The target is the sulfurtransferase complex subunit TusB from Zhongshania.

Target sequence: MRLHILNSPESLSRCQSLLVETDSLIFIEDAAVLACRQLSGVNADISLYALDDDLKRRGIIAASNVNAVTMEEFVDLCAEHSQCLSW

Starting nanobody, numbered sequentially along the chain: QVKLQESGGGLVQPGGSLRLSCASSVPVSSFFFMGWYRQAPGKQRELVAGILSGGSTSYADSVKGRFTISRDDAKNTVFLQMNSLTTEDTAVYYCNAVGFVGDRLSQYWGQGTQVTVSS

Co-folded model of the target and the binder:
Amino acid sequence: MRLHILNSPESLSRCQSLLVETDSLIFIEDAAVLACRQLSGVNADISLYALDDDLKRRGIIAASNVNAVTMEEFVDLCAEHSQCLSW
Amino acid sequence: QVKLQESGGGLVQPGGSLRLSCASSVPVSSFFFMGWYRQAPGKQRELVAGILSGGSTSYADSVKGRFTISRDDAKNTVFLQMNSLTTEDTAVYYCNAVGFVGDRLSQYWGQGTQVTVSS
Repeated sequence: MRLHILNSPESLSRCQSLLVETDSLIFIEDAAVLACRQLSGVNADISLYALDDDLKRRGIIAASNVNAVTMEEFVDLCAEHSQCLSW
Repeated sequence: QVKLQESGGGLVQPGGSLRLSCASSVPVSSFFFMGWYRQAPGKQRELVAGILSGGSTSYADSVKGRFTISRDDAKNTVFLQMNSLTTEDTAVYYCNAVGFVGDRLSQYWGQGTQVTVSS
């Protein structure tokens, strides 16, 4: 299982063609804006996360299918995946 | 090999301040994440403060408003400014860095520095 770490809104277009249904995405920093969007072309089986501090800092309410996580949980997610990719 | 070296721990009275430093043998800008964890006797290690490569910071609720993490790329150092200390802040504080080696994520830990808050 792979965790894709997106730090900007443009990060999704750079990784989207590589996504498989067992992958996860996490939105951090400026990519937090993606947490309230409908993500066309992203398989519904892909797990979605967002860093809660980045959501709160930006006043974003994440969509119900996006799991808000603390920074400690984010570090744990990185350790639990067999591979992490930053975009 | 990456080495992290903490300094700045010690004994301080309640209400006092300390500044912890974590010097890195490689540029701190090469890490995706750097943070400070602490572990008190009989407790699990917990994240106290973290900073991402883009500058976003996060803090444990118990330290918000009292602690500040910062990064100085020119000195290859991450700092933790700790103000308004209480006896509940007594712990060994560990520096942590997370970076990529190729497509693999690797973690690095310092040896820890003792912080003791006591009158």

All structures and binding outcomes here are computer predictions, not measurements.

## Variant 1: F32L

When it comes to F32L, predicted binding gets better. The binder's F32, in CDR1, rests against target F74, and leucine keeps that hydrophobic contact with less bulk. In CDR2, the binder's G55 and S56 gain hydrogen bonds to target E29, so the smaller side chain may let the neighbouring loop settle more closely. The edit is kept.

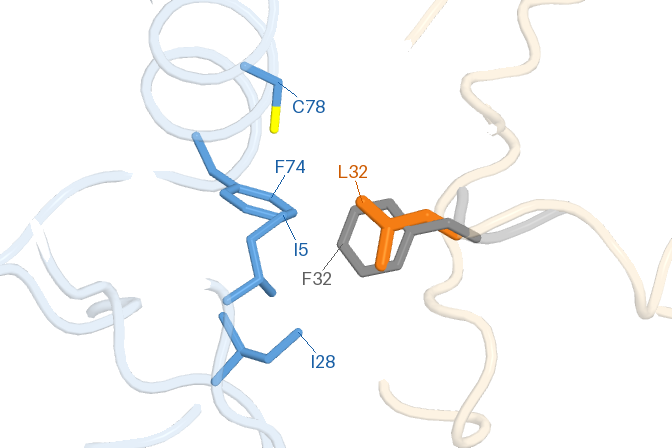
F32L beside target I5, I28, F74 and C78, with the old side chain in gray, the new one in orange and target residues in blue. Dashes in these pictures mark polar contacts in a single prediction; a bond that most other predictions lack is treated as absent in the text.

## Variant 2: F100L

Swapping in F100L is expected to leave binding about equal to that of the best design so far. The binder's F100, in CDR3, lies against C84 and S86 on a target strand. Leucine keeps only C84, and binder S56 loses a hydrogen bond to target E29. An aromatic ring seems dispensable here, but with no gain, F100 stays.

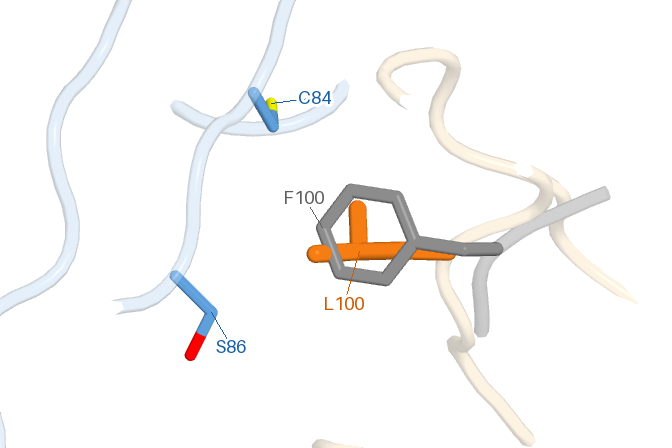
F100L with target C84 and S86.

## Variant 3: L32Y

With L32Y, modelled binding weakens. The binder's L32 sits against target F74, whereas the tyrosine variant cannot be placed reliably, so its contacts are unknown. Since phenylalanine was accommodated here, one possibility is that tyrosine's added hydroxyl is too long or too polar for this hydrophobic spot. L32 stays.

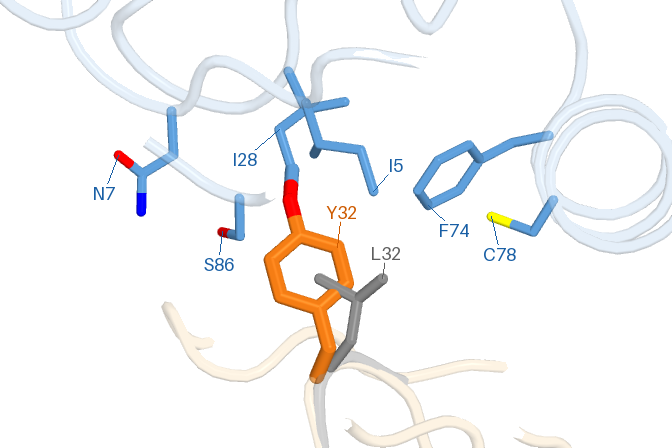
L32Y among target I5, I28, F74 and C78.

## Variant 4: S58G

For S58G, predicted binding is stronger than that of the best design so far. The binder's S58, in CDR2, hydrogen-bonds to target D53 and leans on M71, while glycine only grazes them. Lost contacts do not explain a gain. Perhaps serine crowds the site, or its hydrogen bond fails to repay the cost of stripping water from polar groups. G58 is carried forward.

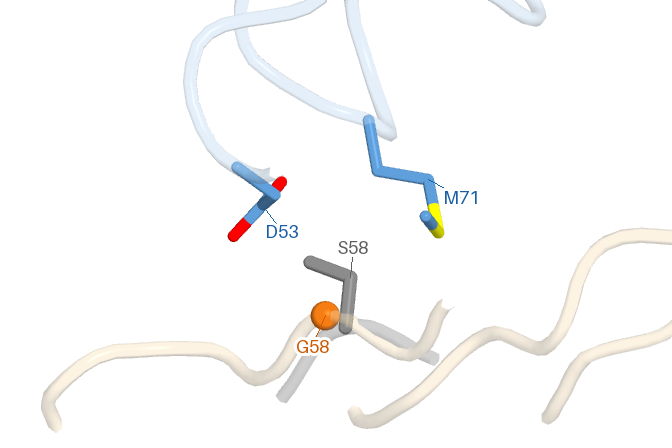
S58G with target D53 and M71.

## Variant 5: S56N

As for S56N, computed binding gets much worse. The binder's S56, in CDR2, nestles against target E29, bonds to it through the backbone and also hydrogen-bonds to D54. Asparagine still bonds to D54, but trades E29 for contact with target R57. The larger amide probably cannot fit between the acidic residues as serine does. S56 stays.

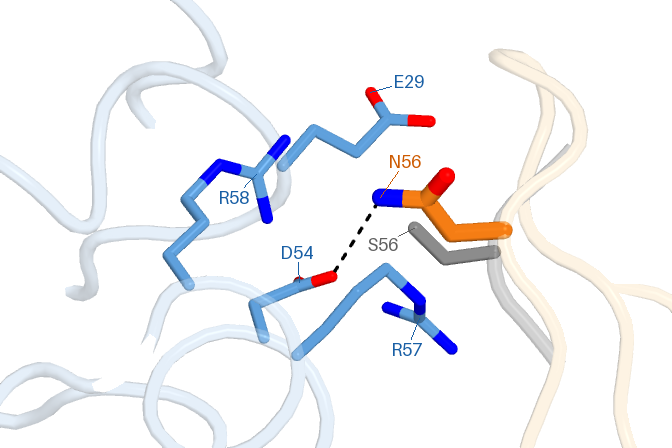
S56N with target E29, D54 and R57.

## Variant 6: F33I

Swapping in F33I leaves the predicted strength of binding about the same. The binder's F33, in CDR1, covers M71 and V75 on a target helix, and isoleucine shifts to F74 and V75. Binder L47 gains a backbone hydrogen bond to target E72, while binder L32 loses target F74 and binder S56 loses its backbone bond to target E29. Either hydrophobic shape appears to serve, and F33 is retained.

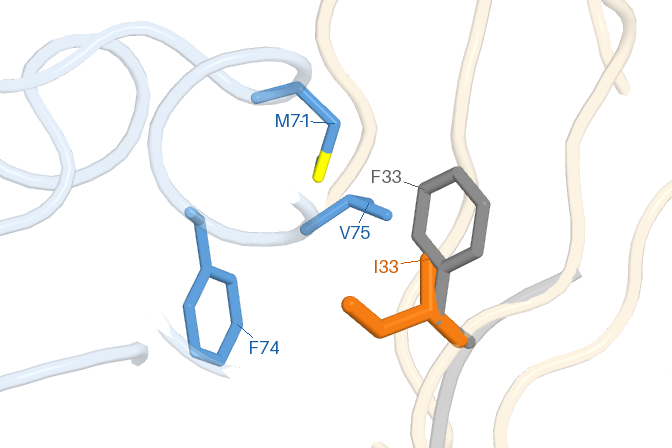
F33I with target M71, F74 and V75.

## Variant 7: G50V

With G50V, predicted binding weakens sharply. The binder's G50, in CDR2, just brushes target M71, and the valine variant yields no dependable structure of the complex. Although valine would suit methionine chemically, there may be no room for a branched side chain, or it may distort the binder itself. G50 stays.

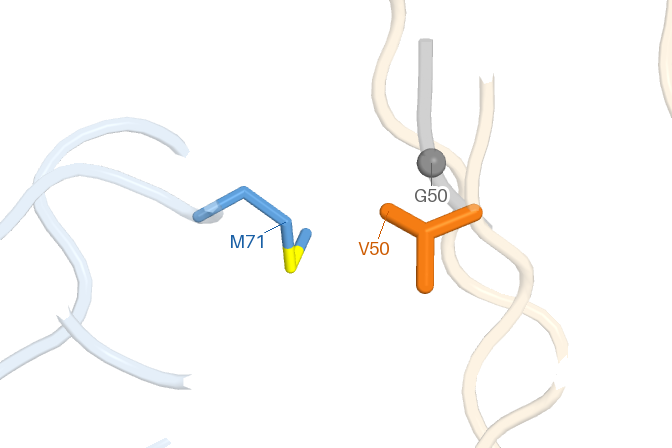
G50V next to target M71.

## Variant 8: Q107F

The Q107F variant is predicted to bind far more strongly than the best design so far. The binder's Q107, in CDR3, hardly reaches target V75 and A79, whereas phenylalanine settles against C78 and A79. A ring plausibly buries this nonpolar stretch of helix better than a polar amide can. Meanwhile, binder L47 gains a backbone hydrogen bond to target E72, and binder S56 loses its own to target E29, so that bond alone is apparently expendable. F107 is kept.

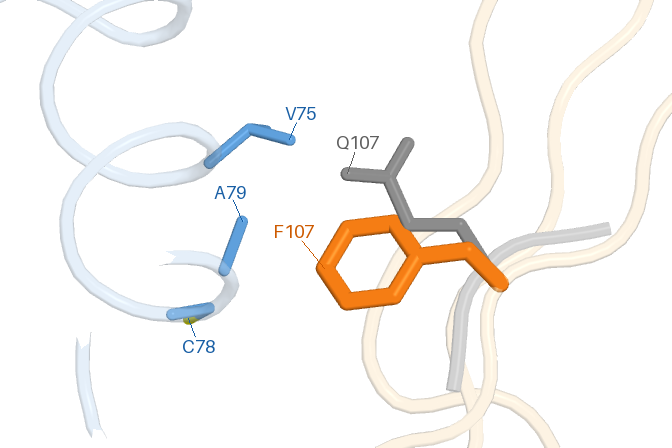
Q107F with target V75, C78 and A79.

## Variant 9: F100W

When it comes to F100W, modelled binding stays about where it was. The binder's F100 now spans target C84, L85 and S86. Tryptophan keeps these and reaches target I5, while binder F107 adds target V75. The larger ring fits, but wider contact brings no clear predicted benefit, so F100 remains.

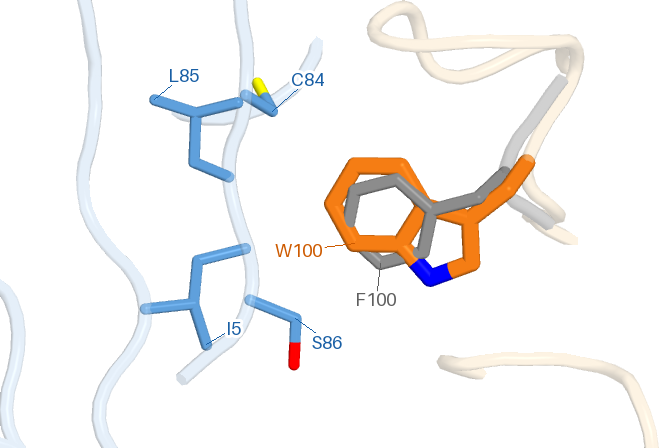
F100W with target I5, C84, L85 and S86.

## Variant 10: F100L/L105A

Swapping in F100L/L105A is expected to make the nanobody a stronger binder. Both edits shrink CDR3 side chains. L100 retains only target S86, giving up C84 and L85, while A105 touches target C78 and C84 just as leucine did. Binder D103 gains contact with target L85, and binder L47 loses its backbone bond to target E72.

Less bulk may let the loop lie closer to the target strand. F100L alone made little difference in an earlier design, but L105A is not tested alone, so neither edit can take sole credit. Both are carried forward.

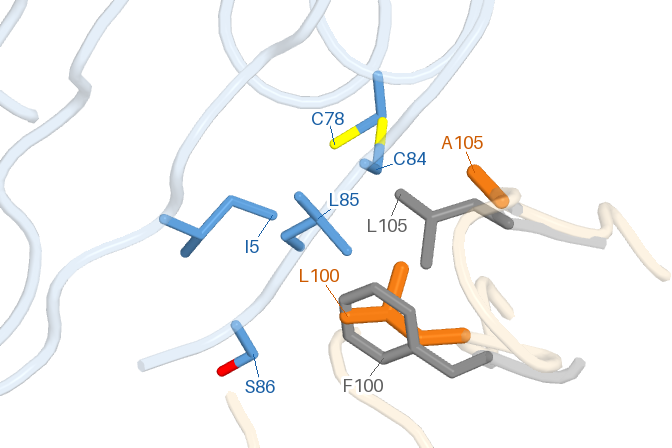
F100L/L105A with target C78, C84, L85 and S86.

## Variant 11: S106H

With S106H, predicted binding holds steady. The binder's position 106 lies in CDR3 between two contacting residues, yet neither serine nor histidine engages the target consistently. The side chain probably points away from the interface. S106 stays.

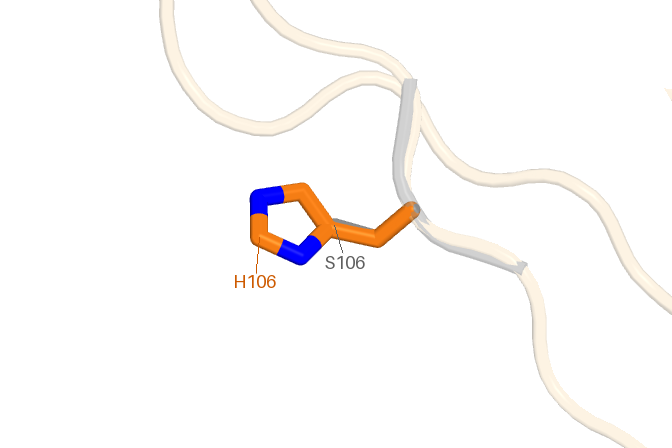
S106H, with no target residue close enough to be drawn.

## Variant 12: V98L

For V98L, computed binding is on par with that of the best design so far. The binder's V98, in CDR3, only skims target V75, and the longer leucine reaches C78. Binder F107 gains target V75, but binder A105 loses target C84. These hydrophobic gains and losses may cancel, and V98 is retained.

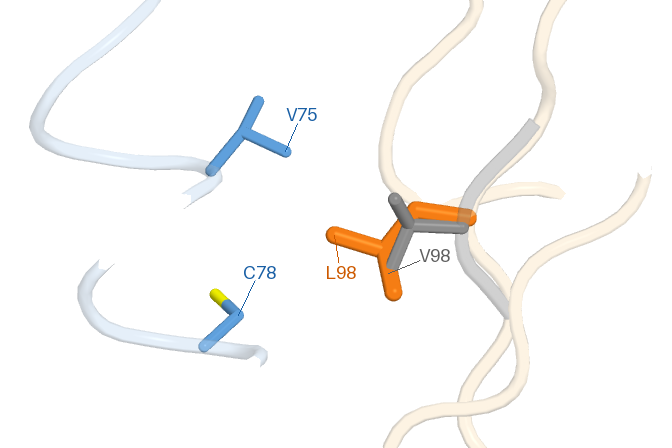
V98L with target V75 and C78.

## Variant 13: S53R

As for S53R, predicted binding is essentially unchanged. The binder's S53, in CDR2, is at the fringe of target E29. Arginine could in principle form a salt bridge with that glutamate, but it makes only glancing contact with target E29 and S86. Opposite charges nearby do not guarantee a pairing. S53 stays.

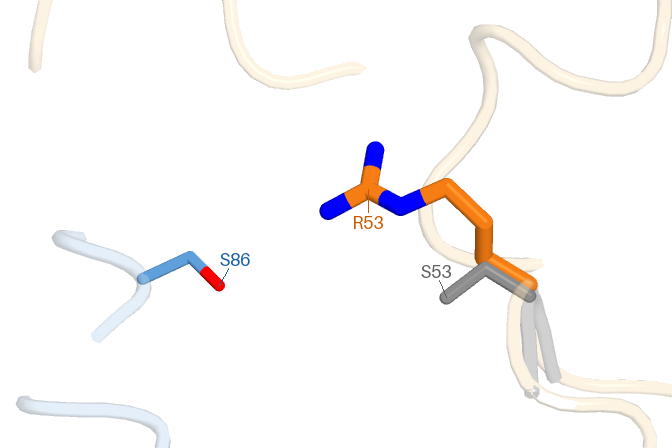
S53R near target S86.

## Variant 14: S30I

Swapping in S30I is expected to give an equally good binder. Neither serine nor isoleucine at this CDR1 position makes lasting contact with the target, so the added hydrophobic surface presumably has nothing to bury itself against. The binder keeps S30.

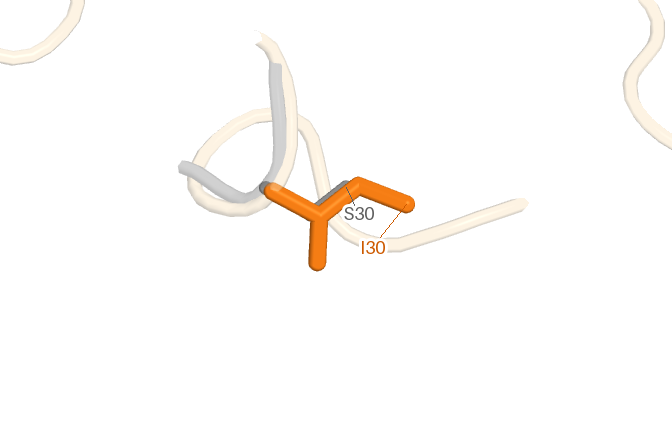
S30I, with no target residue near enough to show.

## Variant 15: G99Q

With G99Q, modelled binding remains about level. The binder's G99, in CDR3, has no persistent target contact, and glutamine adds none. Binder A105 loses target C78 at no evident cost. This glycine seems to tolerate replacement, but nothing is gained and G99 stays.

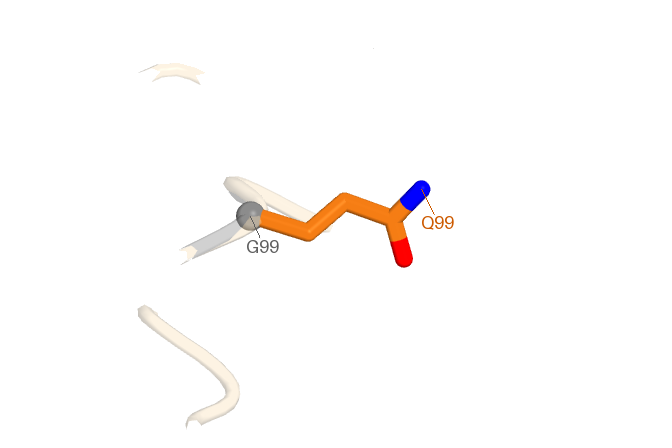
G99Q, with no target residue within drawing distance.

## Variant 16: G58S/R104K

For G58S/R104K, predicted binding is weaker than that of the best design so far. The binder's S58 restores the hydrogen bond to target D53 and the contact with M71, and binder G55 gains a backbone bond to target E29. In CDR3, R104 hydrogen-bonds to the backbone of target S82, whereas lysine only brushes S82 and C84. The decline agrees with the earlier preference for G58, but losing the arginine's bond could also contribute. Neither edit is kept.

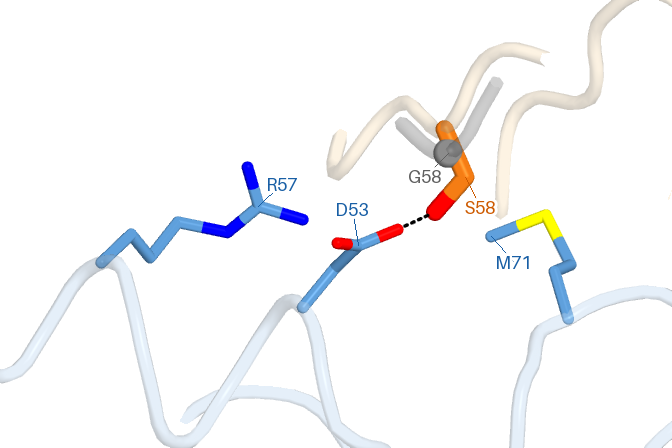
G58S with target D53, R57 and M71.

## The resulting design

The best design overall carries F32L/S58G/F100L/L105A/Q107F. It is predicted to bind far better than the starting nanobody, with a confidently modelled interface.

Final sequence: QVKLQESGGGLVQPGGSLRLSCASSVPVSSFLFMGWYRQAPGKQRELVAGILSGGSTGYADSVKGRFTISRDDAKNTVFLQMNSLTTEDTAVYYCNAVGLVGDRASFYWGQGTQVTVSS

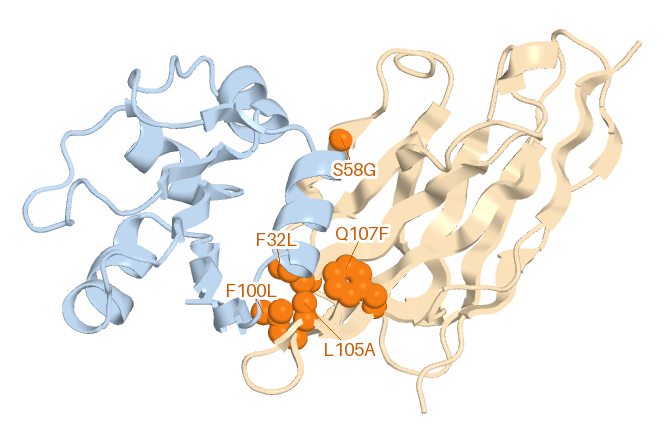
The final complex, with the target in pale blue, the binder in pale orange and side chains that differ from the start as orange spheres.

## What this target wants from a binder

The predictions favor hydrophobic cover for the target helix from M71 to A79. Binder L32 meets F74 and nearby I5, binder F33 covers M71 and V75, and binder F107, the most helpful single edit, covers C78 and A79. The binder's L47 and L52, never varied, also surround M71. Leucine is preferred at binder position 32, while phenylalanine or isoleucine serves at 33.

Along the target's S82 to S86 stretch, the predictions favor the compact binder pair L100 and A105. Binder D103 hydrogen-bonds to target Q83 and pairs backbone to backbone with C84, and binder R104 bonds to the backbone of target S82, though neither is tested alone.

Around target E29, D53, D54 and R57, small CDR2 residues are favored: serine at binder position 56 and glycine at 58, alongside backbone hydrogen bonds from binder G54 and T57.

The predictions argue against tyrosine at binder position 32, valine at 50, asparagine at 56 and the G58S/R104K pair. The larger side chains tried at binder positions 30, 53, 98, 99 and 106, like tryptophan at 100, bring no clear predicted gain.